# Antibody Fv against the putative mRNA interferase YoeB

The target is the putative mRNA interferase YoeB from Ferruginivarius sediminum.

Target sequence (residues unprefixed): MRRVEFSSVARRQLARVAKKRPELLSAVFESVADLRLDPFGGLNKPEPLRGSYQGYWSIRLNKKDRLVYTVADDSILVYSVEGHYNDH

Starting Fv (heavy chain H:, light chain L:, each numbered sequentially): VH: EVQLVESGGGLVQPGGSLRLSCAASGFTFSSLSFHWVRQAPGKGLEWVAYINSYSDDISYADSVKGRFTISADTSKNTAYLQMNSLRAEDTAVYYCARRVVKFDMEVVYVDLEETYYWGQGTLVTVSS VL: DIQMTQSPSSLSASVGDRVTITCRASQSIRSWLAWYQQKPGKAPKLLIYSASSLQSGVPSRFSGSRSGTDFTLTISSLQPEDFATYYCQQEYSGARTFGQGTKVEIK

The two are predicted to dock like this:
């Protein structure tokens, strides 16, 4: 089971999310619980990103928000928990 | 203490309808995913329906598609199963289940604790 | 839907026996498999999640393993409280299908 760490970007987002978007906060941690078990496949449908986001992965939290992360051997770094990366 | 309580079961004629509820209590925060599992008398477990209320992901077993509708009201910590066009084969104890994730952000790495809860079930009997 | 084929359907065993129960998935589910114990008149109880992770409060005589799409629950030394029915469940898809169950009875 991998350890999970948040980037400084993600931690700032979580500070806002905790105050203004409590359901998103729950979605983040339920998703992180799944990702630490398996960051590459499952119900969250993790997807590897391409192009300028090469080396990142994402899962959909809802229509608007994605969780973006990288995977190391023993850890996961969550880069972003709010918003949608622009891949178009 | 965290508890799940199913309600709304009973005796109904074929073709009838029932609405089951699964109310959660004792939580410090909302769970986003719920599922219903049923067990016919003397038989094994059968998954029925799943919802994630934040992502709007919904799935049904083939045996209930088009007849059953799962929903959730996160403000009430309650999931529902609307059962229409009931058949004798729908006779079962219906359980709800959900995962609860607790977390602590004050360490270098996120500390998570997850627990799975099941209700005690509500009996639905479909008989003439 | 993903089919879970569980075997045996029943077995008889004595206290102290090693018991092995298997599940096979009809397609890859990675490690998204749970094992449940159910006693008559009770809701199922989670034993193992993610194929091999022991749920909190579950005795260490229970263990799970995976080889491809084959999954195994092992009880290393059967105790009187372990006589129950056991189910596997895949959690890989939203359609979280169960195996047929294995009843473990006193010999």
């Amino acid at each position: 089971m991998r350890r999970v760490e948040f980037s400084s970007v993600a931690r700032r987002q979580l500070a806002r999310v905790a105050k203004k978007r409590p359901e998103l906060l729950s979605a983040v941690f339920e998703s992180v619980a799944d990702l630490r078990l398996d960051p590459f496949g499952g119900l969250n449908k993790p997807e590897p990103l391409r192009g300028s986001y090469q080396g990142y992965w994402s899962i959909r939290l809802n229509k608007k928000d994605r969780l973006v992360y990288t995977v190391a051997d023993d850890s996961i770094l969550v880069y972003s928990v709010e918003g949608h990366y622009n891949d178009h | 203490e965290v508890q799940l309580v199913e309600s709304g079961g009973g005796l109904v004629q074929p073709g009838g309808s029932l609405r089951l509820s699964c109310a959660a209590s004792g939580f410090t925060f909302s769970s986003l995913s719920f599922h219903w599992v049923r067990q016919a008398p003397g038989k094994g477990l059968e998954w029925v329906a799943y919802i994630n209320s934040y992502s709007d992901d919904i799935s049904y077993a083939d045996s209930v598609k088009g007849r059953f509708t799962i929903s959730a009201d996160t403000s009430k910590n309650t999931a529902y199963l609307q059962m229409n066009s009931l058949r004798a084969e729908d006779t079962a104890v219906y359980y709800c289940a959900r995962r609860v994730v607790k977390f602590d952000m004050e360490v270098v790495y996120v500390d998570l604790e997850e627990t799975y809860y099941w209700g005690q079930g509500t009996l639905v009997t479909v008989s003439s | 839907d993903i089919q879970m084929t569980q075997s045996p359907s029943s077995l008889s065993a004595s206290v102290g026996d090693r018991v092995t129960i298997t599940c096979r998935a009809s397609q890859s589910i990675r490690s998204w498999l749970a094992w449940y114990q159910q006693k008559p008149g009770k809701a199922p109880k989670l034993l193992i999640y993610s194929a091999s992770s022991l749920q909190s409060g579950v005795p260490s005589r229970f263990s799970g393993s995976r080889s491809g799409t084959d999954f195994t629950l092992t009880i290393s030394s059967l105790q009187p409280e372990d006589f129950a029915t056991y189910y596997c469940q895949q959690e890989y898809s939203g359609a979280r299908t169960f195996g047929q169950g294995t009843k473990v009875e006193i010999k």

All structures and effects on binding here are computed predictions, presumably reasonable guesses but not measurements.

## CDR-H2 and the helix from Pro22 to Leu37

The predicted outcome of H:Tyr54Asp + H:Leu112Ile is a large loss of binding relative to the starting baseline. H:Tyr54 in CDR-H2 lies against Glu23, Leu24, Ala27, Leu61 and Asn62, hydrogen bonding to the last, while H:Leu112 in CDR-H3 covers Phe29, Val32, Ala33 and Arg36. The variant cannot be placed reliably, so its contacts are unknown. A carboxylate plausibly suits the partly nonpolar site beside Glu23 poorly, though the isoleucine may also contribute.

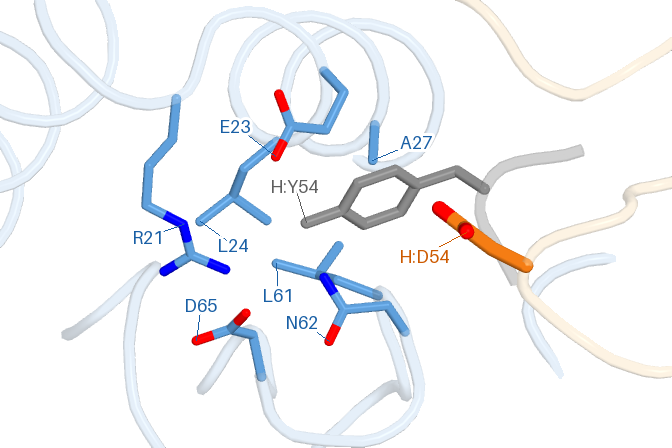
H:Tyr54Asp near Glu23, Leu24 and Asn62, with the old side chain gray, the new one orange and target residues blue. Here and below, any dashes link polar atoms that lie close in one sampled model; the description keeps to bonds found in a majority of the models.

In a word, the prediction for H:Leu112Arg + L:Glu91Leu is worse. The arginine keeps Ala33 and hydrogen bonds to the Phe29 backbone, but gives up Val32 and Arg36. A positive charge so near Arg36 may be unwelcome. Position L:91 in CDR-L3 only grazes Leu43 with either side chain.

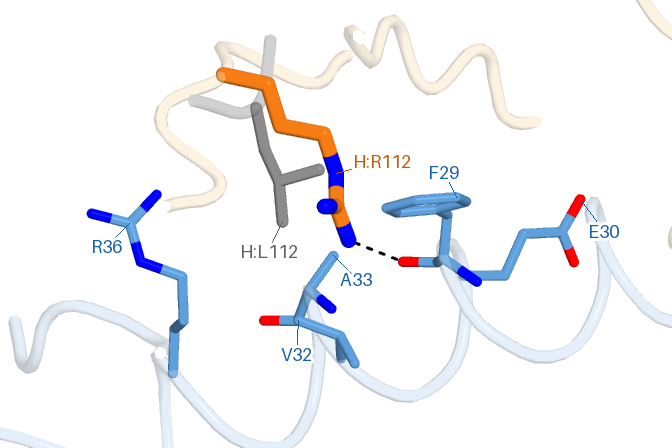
H:Leu112Arg with Phe29, Val32, Ala33 and Arg36.

H:Phe29Leu + H:Tyr54Phe + L:Trp32Phe is modelled as a better binder than the baseline and replaces it. H:Phe54 keeps the tyrosine's neighbours without the hydrogen bond to Asn62. In CDR-L1, L:Phe32 holds Asp34, Leu37 and Asp38 but releases Gly41 and Gly42, while L:Tyr92 gains a hydrogen bond to Asp38. H:Leu29 in CDR-H1 begins to brush the helix, and H:Phe103 reaches Phe6. The polar groups of the old rings appear dispensable, but no single edit can take the credit.

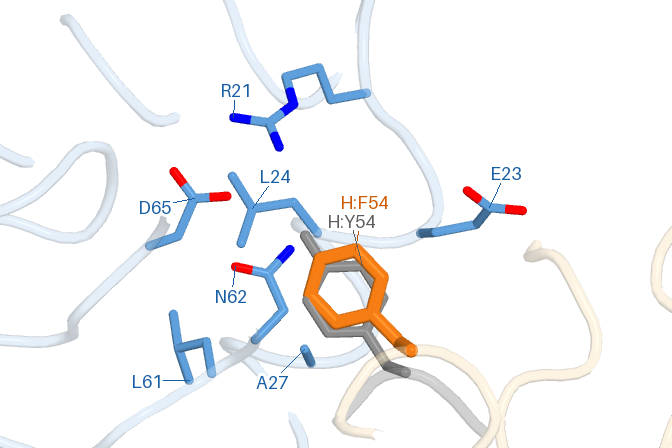
H:Tyr54Phe among Glu23, Leu24, Ala27, Leu61 and Asn62.

## The Phe6 strand and the target's loops

H:Asp56Phe + L:Arg96Trp, compared with the baseline, is predicted to reduce affinity. H:Asp56 in CDR-H2 sits just within reach of Lys63, and L:Arg96 in CDR-L3 of Leu43. Neither aromatic replacement finds a lasting partner, and H:Lys102 leaves Phe29. Losing a weak attraction to Lys63 could matter, but such marginal contacts explain little.

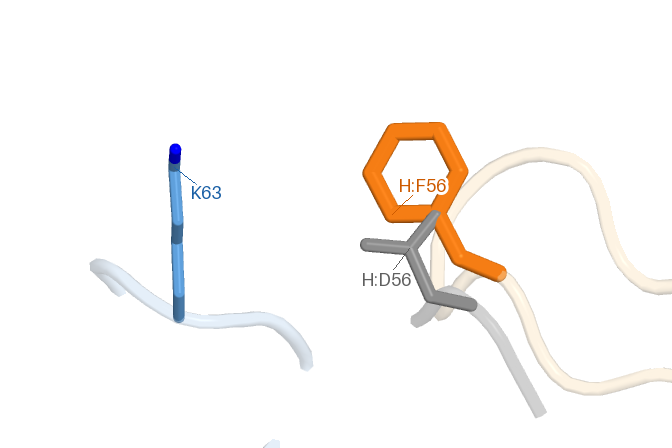
H:Asp56Phe shown with Lys63.

Should the binder carry H:Val110Pro + L:Gly94Ala, its affinity is expected to rise, and both edits enter the baseline. In CDR-H3, H:Val110 rests on the strand residues Val4 and Phe6, whereas proline keeps only Phe6. H:Met105 gains Phe29 as H:Lys102 loses it, and L:94 in CDR-L3 stays at the fringe of Leu43. Both edits restrict backbone freedom, so stiffer loops are a possible explanation.

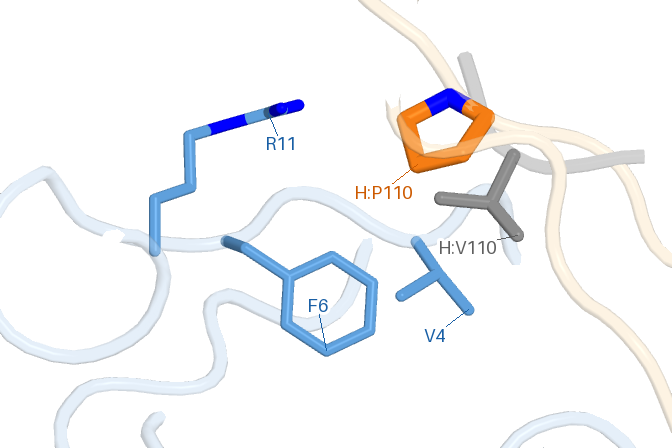
H:Val110Pro with Val4, Phe6 and Arg11.

Bearing H:Phe54Tyr + L:Phe32Tyr, the binder is predicted to bind less strongly. Both rings keep their neighbours and add hydrogen bonds: H:Tyr54 to Asn62 and Asp65, and L:Tyr32 to the backbone of Asp34 and Asp38. A hydroxyl must shed water to enter an interface, and at one or both sites the new bonds may not repay that cost. The phenylalanines stay.

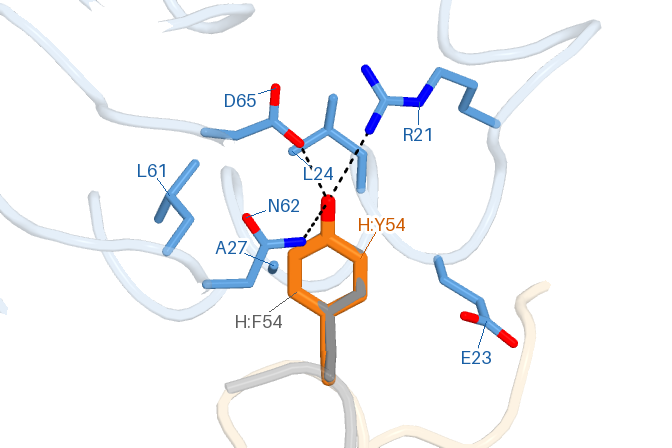
H:Phe54Tyr with Leu24, Leu61, Asn62 and Asp65.

The computed outcome of H:Ser55Asn + L:Ser50Tyr + L:Ala94Lys is a large loss of binding. H:55 still only skims Leu61, and L:94 Leu43. In CDR-L2, L:Tyr50 meets Leu37 as the serine does, but L:Phe32 loses Asp34 and L:Tyr92 loses its hydrogen bond to Asp38. Extra bulk at L:50 may push the light chain off the end of the helix, although this variant does not isolate that edit.

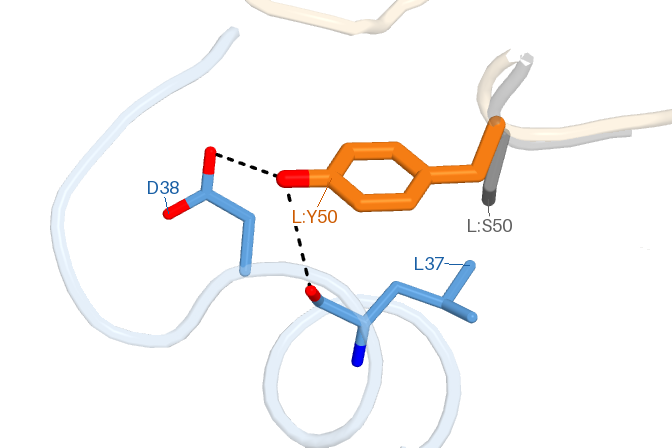
L:Ser50Tyr beside Leu37 and Asp38, with the old binder superimposed on the new pose.

## The helix face from Glu23 to Arg36

Summed up in a word, the prediction for H:Leu32Arg + H:Phe103Glu is neutral, so the baseline stands. H:Arg32 in CDR-H1 adds a salt bridge to the existing contact with Glu23. In CDR-H3, H:Phe103 covers Val4, Phe29 and Val32, but glutamate retains only Phe29, and H:Met105 no longer lies against Phe6 and Arg11. The new charge pair may offset the lost packing.

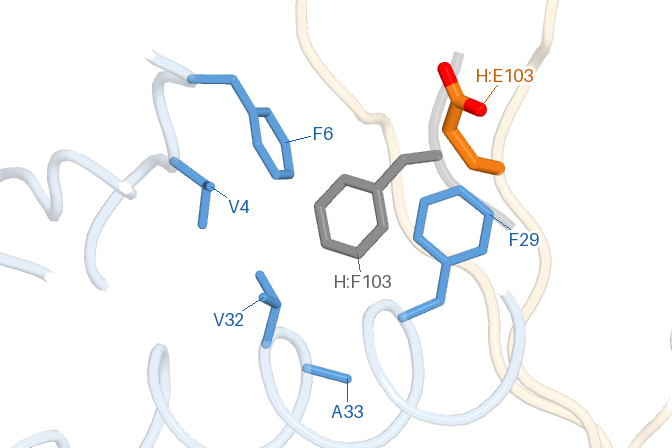
H:Phe103Glu with Val4, Phe6, Phe29 and Val32.

H:Phe54Asp + H:Lys102Glu + L:Glu91Trp is modelled as a far worse binder than the baseline. The pose shifts, and H:Asp54 leaves the site around Leu24 and Leu61 for Lys20. H:102 in CDR-H3 loses its faint contact with Phe29, L:91 brushes Glu23 instead of Leu43, and CDR-H1 loses contacts with Glu23 and Ser26. This again suggests that aspartate fits poorly at H:54, though other edits accompany it both times.

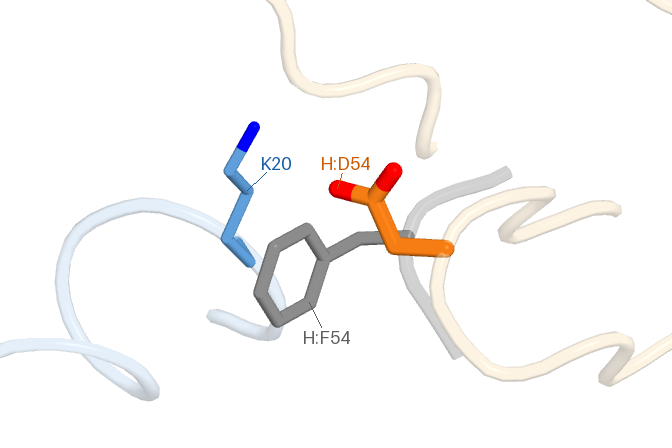
H:Phe54Asp and Lys20, with the old binder superimposed on the new pose.

H:Leu112Pro + L:Ser31Asp is predicted to enhance affinity over the baseline, and both edits are carried forward. Proline meets Ala33 and Arg36, just as leucine does in this background. Position L:31 in CDR-L1 trades a glancing contact with Leu37 for a firmer one with Met1, and H:Phe103 takes over Ala33 from H:Val101. The gain could come from a more rigid CDR-H3, the hold on the target's N-terminal residue, or both.

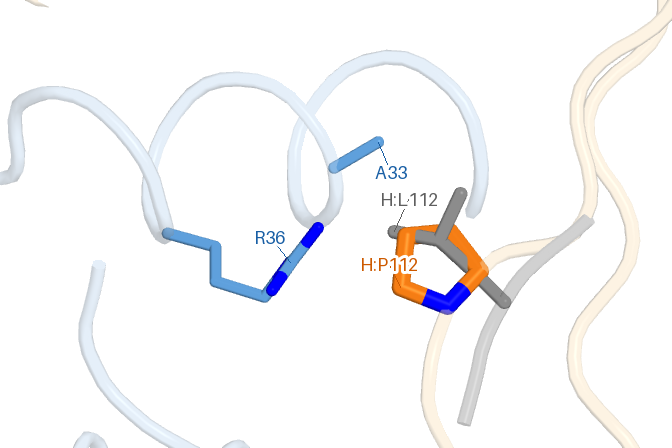
H:Leu112Pro beside Ala33 and Arg36.

Should the binder carry H:Pro112Leu + L:Asp31Asn, its affinity is expected to fall. The restored leucine still touches Ala33 and Arg36, but L:Asn31 hardly reaches Met1 or Leu37. Ala33 passes back from H:Phe103 to H:Val101, and L:Tyr92 loses its packing against Asp38. This supports keeping the proline and aspartate together, without showing which matters more.

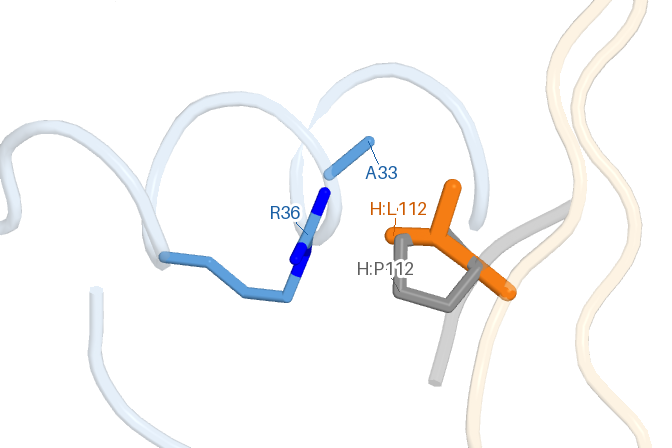
H:Pro112Leu beside Ala33 and Arg36.

## The Leu43 edge and the helix flanks

Bearing L:Ser93Tyr + L:Ala94Phe, the binder has essentially unchanged predicted affinity, and neither edit is kept. Both CDR-L3 positions remain at the margin of Leu43 despite their new rings, while L:Tyr92 adds a hydrogen bond to the Gly42 backbone. This edge seems to offer room for large side chains but little surface to bury them against.

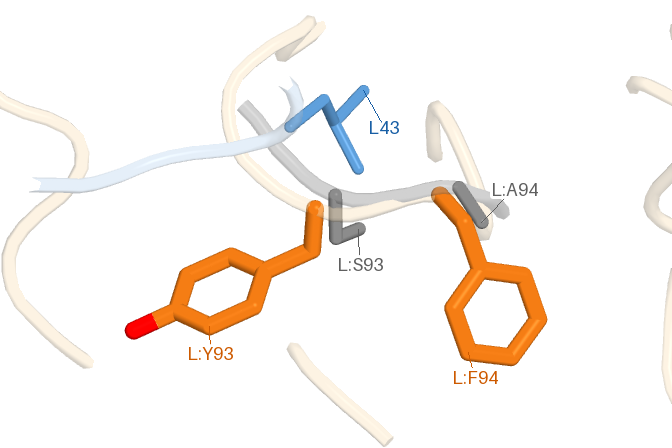
L:Ser93Tyr + L:Ala94Phe near Leu43.

For H:Leu29Phe + H:Phe103Tyr, the one-word prediction is neutral, leaving the baseline in place. H:29 exchanges its contact with Leu25 for a light touch on Ser26. H:Tyr103 keeps Phe29, Val32 and Ala33 and hydrogen bonds to the Ala33 backbone, but loses Phe6. Either aromatic ring appears able to cover this nonpolar patch.

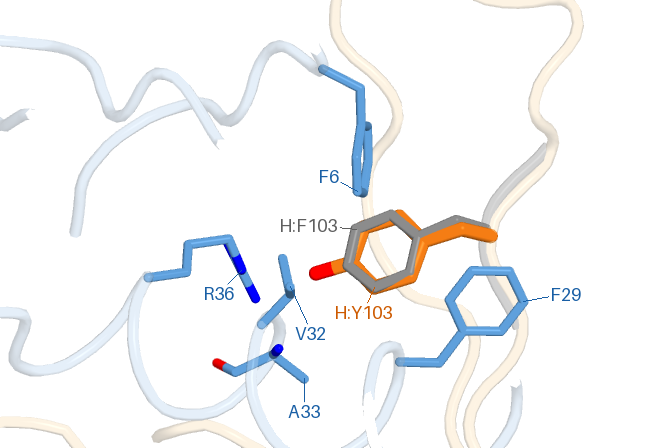
H:Phe103Tyr with Phe6, Phe29, Val32 and Ala33.

The predicted outcome of H:Phe54Leu + L:Ser50Leu is a large loss of binding. H:Leu54 retains only Leu24 and Asn62. L:Leu50 still meets Leu37, but L:Asp31 loses Met1, L:Phe32 loses Asp34 and L:Tyr92 loses its hydrogen bond to Asp38. New CDR-H1 contacts with Ser26, Ala27 and Glu30 apparently do not compensate. The light-chain losses echo those seen with L:Tyr50, again suggesting crowding at L:50.

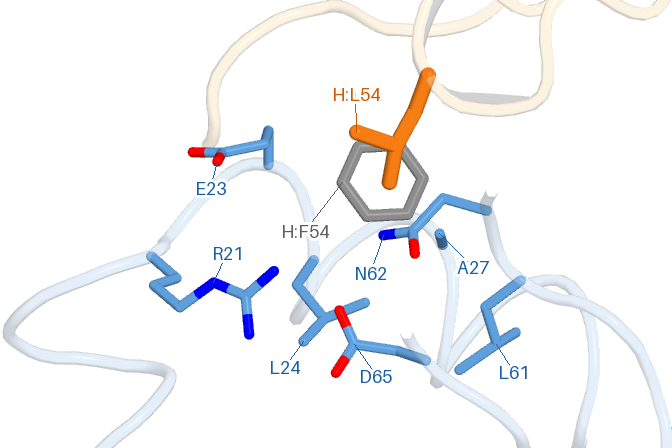
H:Phe54Leu with Glu23, Leu24, Ala27, Leu61 and Asn62.

## Around Arg11, Glu23 and Arg3

H:Ser31Gly + H:Val108Tyr + L:Ser53Asp is modelled as about as good a binder as the baseline and is not adopted. Glycine removes a CDR-H1 hydrogen bond to Glu30, while L:53 in CDR-L2, previously without a partner, forms a salt bridge with Arg36. These changes may cancel. H:108 in CDR-H3 keeps its hydrogen bond to Arg11, a backbone interaction compatible with either side chain.

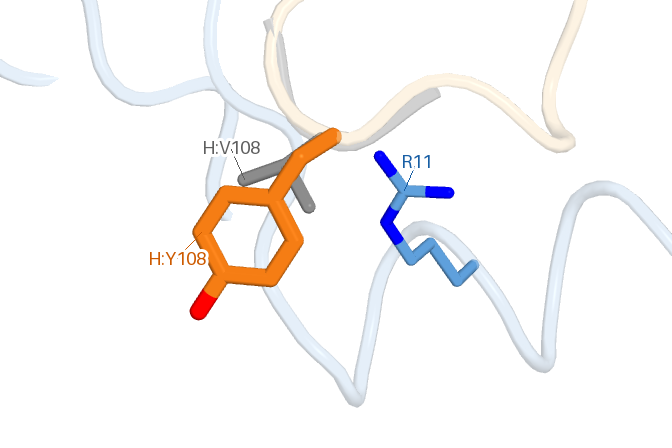
H:Val108Tyr beside Arg11.

H:Leu29Tyr + H:Phe54Val is predicted to preserve affinity, and the baseline is unchanged. H:Tyr29 moves from Leu25 to Pro22 and Ser26. H:Val54 reaches only Glu23 and Ala27, while H:Ser55 gains a backbone hydrogen bond to Arg60. A ring at H:54 therefore seems not to be essential, at least alongside these new contacts. That casts further suspicion on L:Ser50Leu in the variant containing H:Phe54Leu.

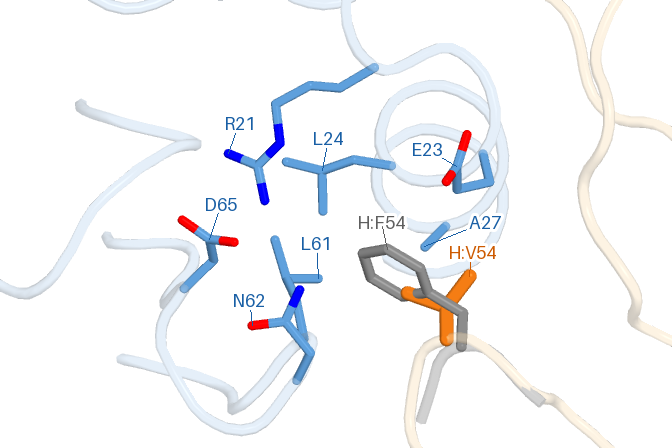
H:Phe54Val with Glu23, Leu24, Ala27 and Leu61.

Should the binder carry H:Tyr109Gln + L:Ser52Val, its affinity is expected to hold steady, so neither edit is retained. In CDR-H3, glutamine lies along Arg3 and Glu5 as tyrosine does and adds a hydrogen bond to Arg3. L:52 in CDR-L2 only grazes Met1 either way. This charged stretch of strand seems to accept a long polar side chain as readily as a ring.

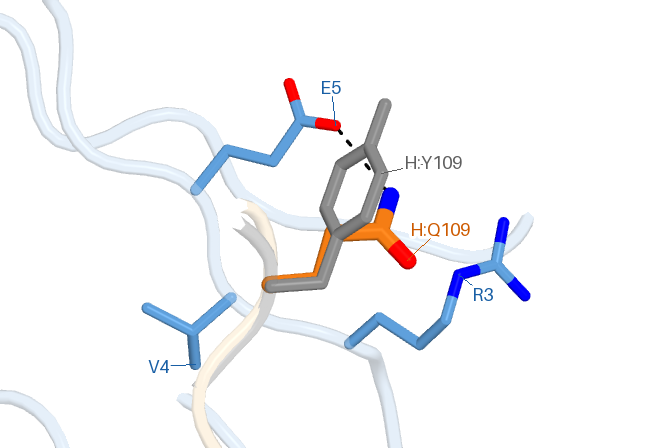
H:Tyr109Gln with Arg3, Val4 and Glu5.

## The whole interface

The best design carries H:Phe29Leu + H:Tyr54Phe + H:Val110Pro + H:Leu112Pro + L:Ser31Asp + L:Trp32Phe + L:Gly94Ala. It is predicted to bind far better than the start, with a confidently modelled interface.

Final sequence: VH: EVQLVESGGGLVQPGGSLRLSCAASGFTLSSLSFHWVRQAPGKGLEWVAYINSFSDDISYADSVKGRFTISADTSKNTAYLQMNSLRAEDTAVYYCARRVVKFDMEVVYPDPEETYYWGQGTLVTVSS VL: DIQMTQSPSSLSASVGDRVTITCRASQSIRDFLAWYQQKPGKAPKLLIYSASSLQSGVPSRFSGSRSGTDFTLTISSLQPEDFATYYCQQEYSAARTFGQGTKVEIK

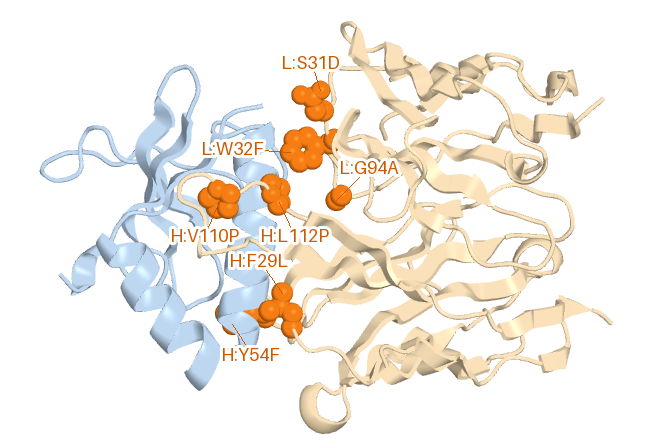
The final complex, with the target pale blue, the binder pale orange and side chains that differ from the start as orange spheres.

The predictions favor nonpolar cover over Phe6, Leu14, Phe29, Val32 and Ala33, supplied by H:Val101, an aromatic at H:103 and H:Met105. They also favor prolines at H:110 and H:112, introduced alongside L:Ala94 and L:Asp31 respectively. Toward the ends of the helix, they prefer phenylalanines at H:54 and L:32 to a pair of tyrosines, although H:Val54 is tolerated with H:Tyr29. Salt bridges from H:Arg99 to Asp34 and from L:Arg30 to Asp38 complete the modelled interface, but these residues, like H:Val101 and H:Met105, are untested by edits.

The models favor keeping a small serine at L:50 and avoiding aspartate at H:54 and arginine at H:112, each an inference from combined edits. Larger rings at L:93, L:94 and H:108 bring no evident predicted benefit, and an extra hydrogen bond or salt bridge does not reliably improve predicted binding.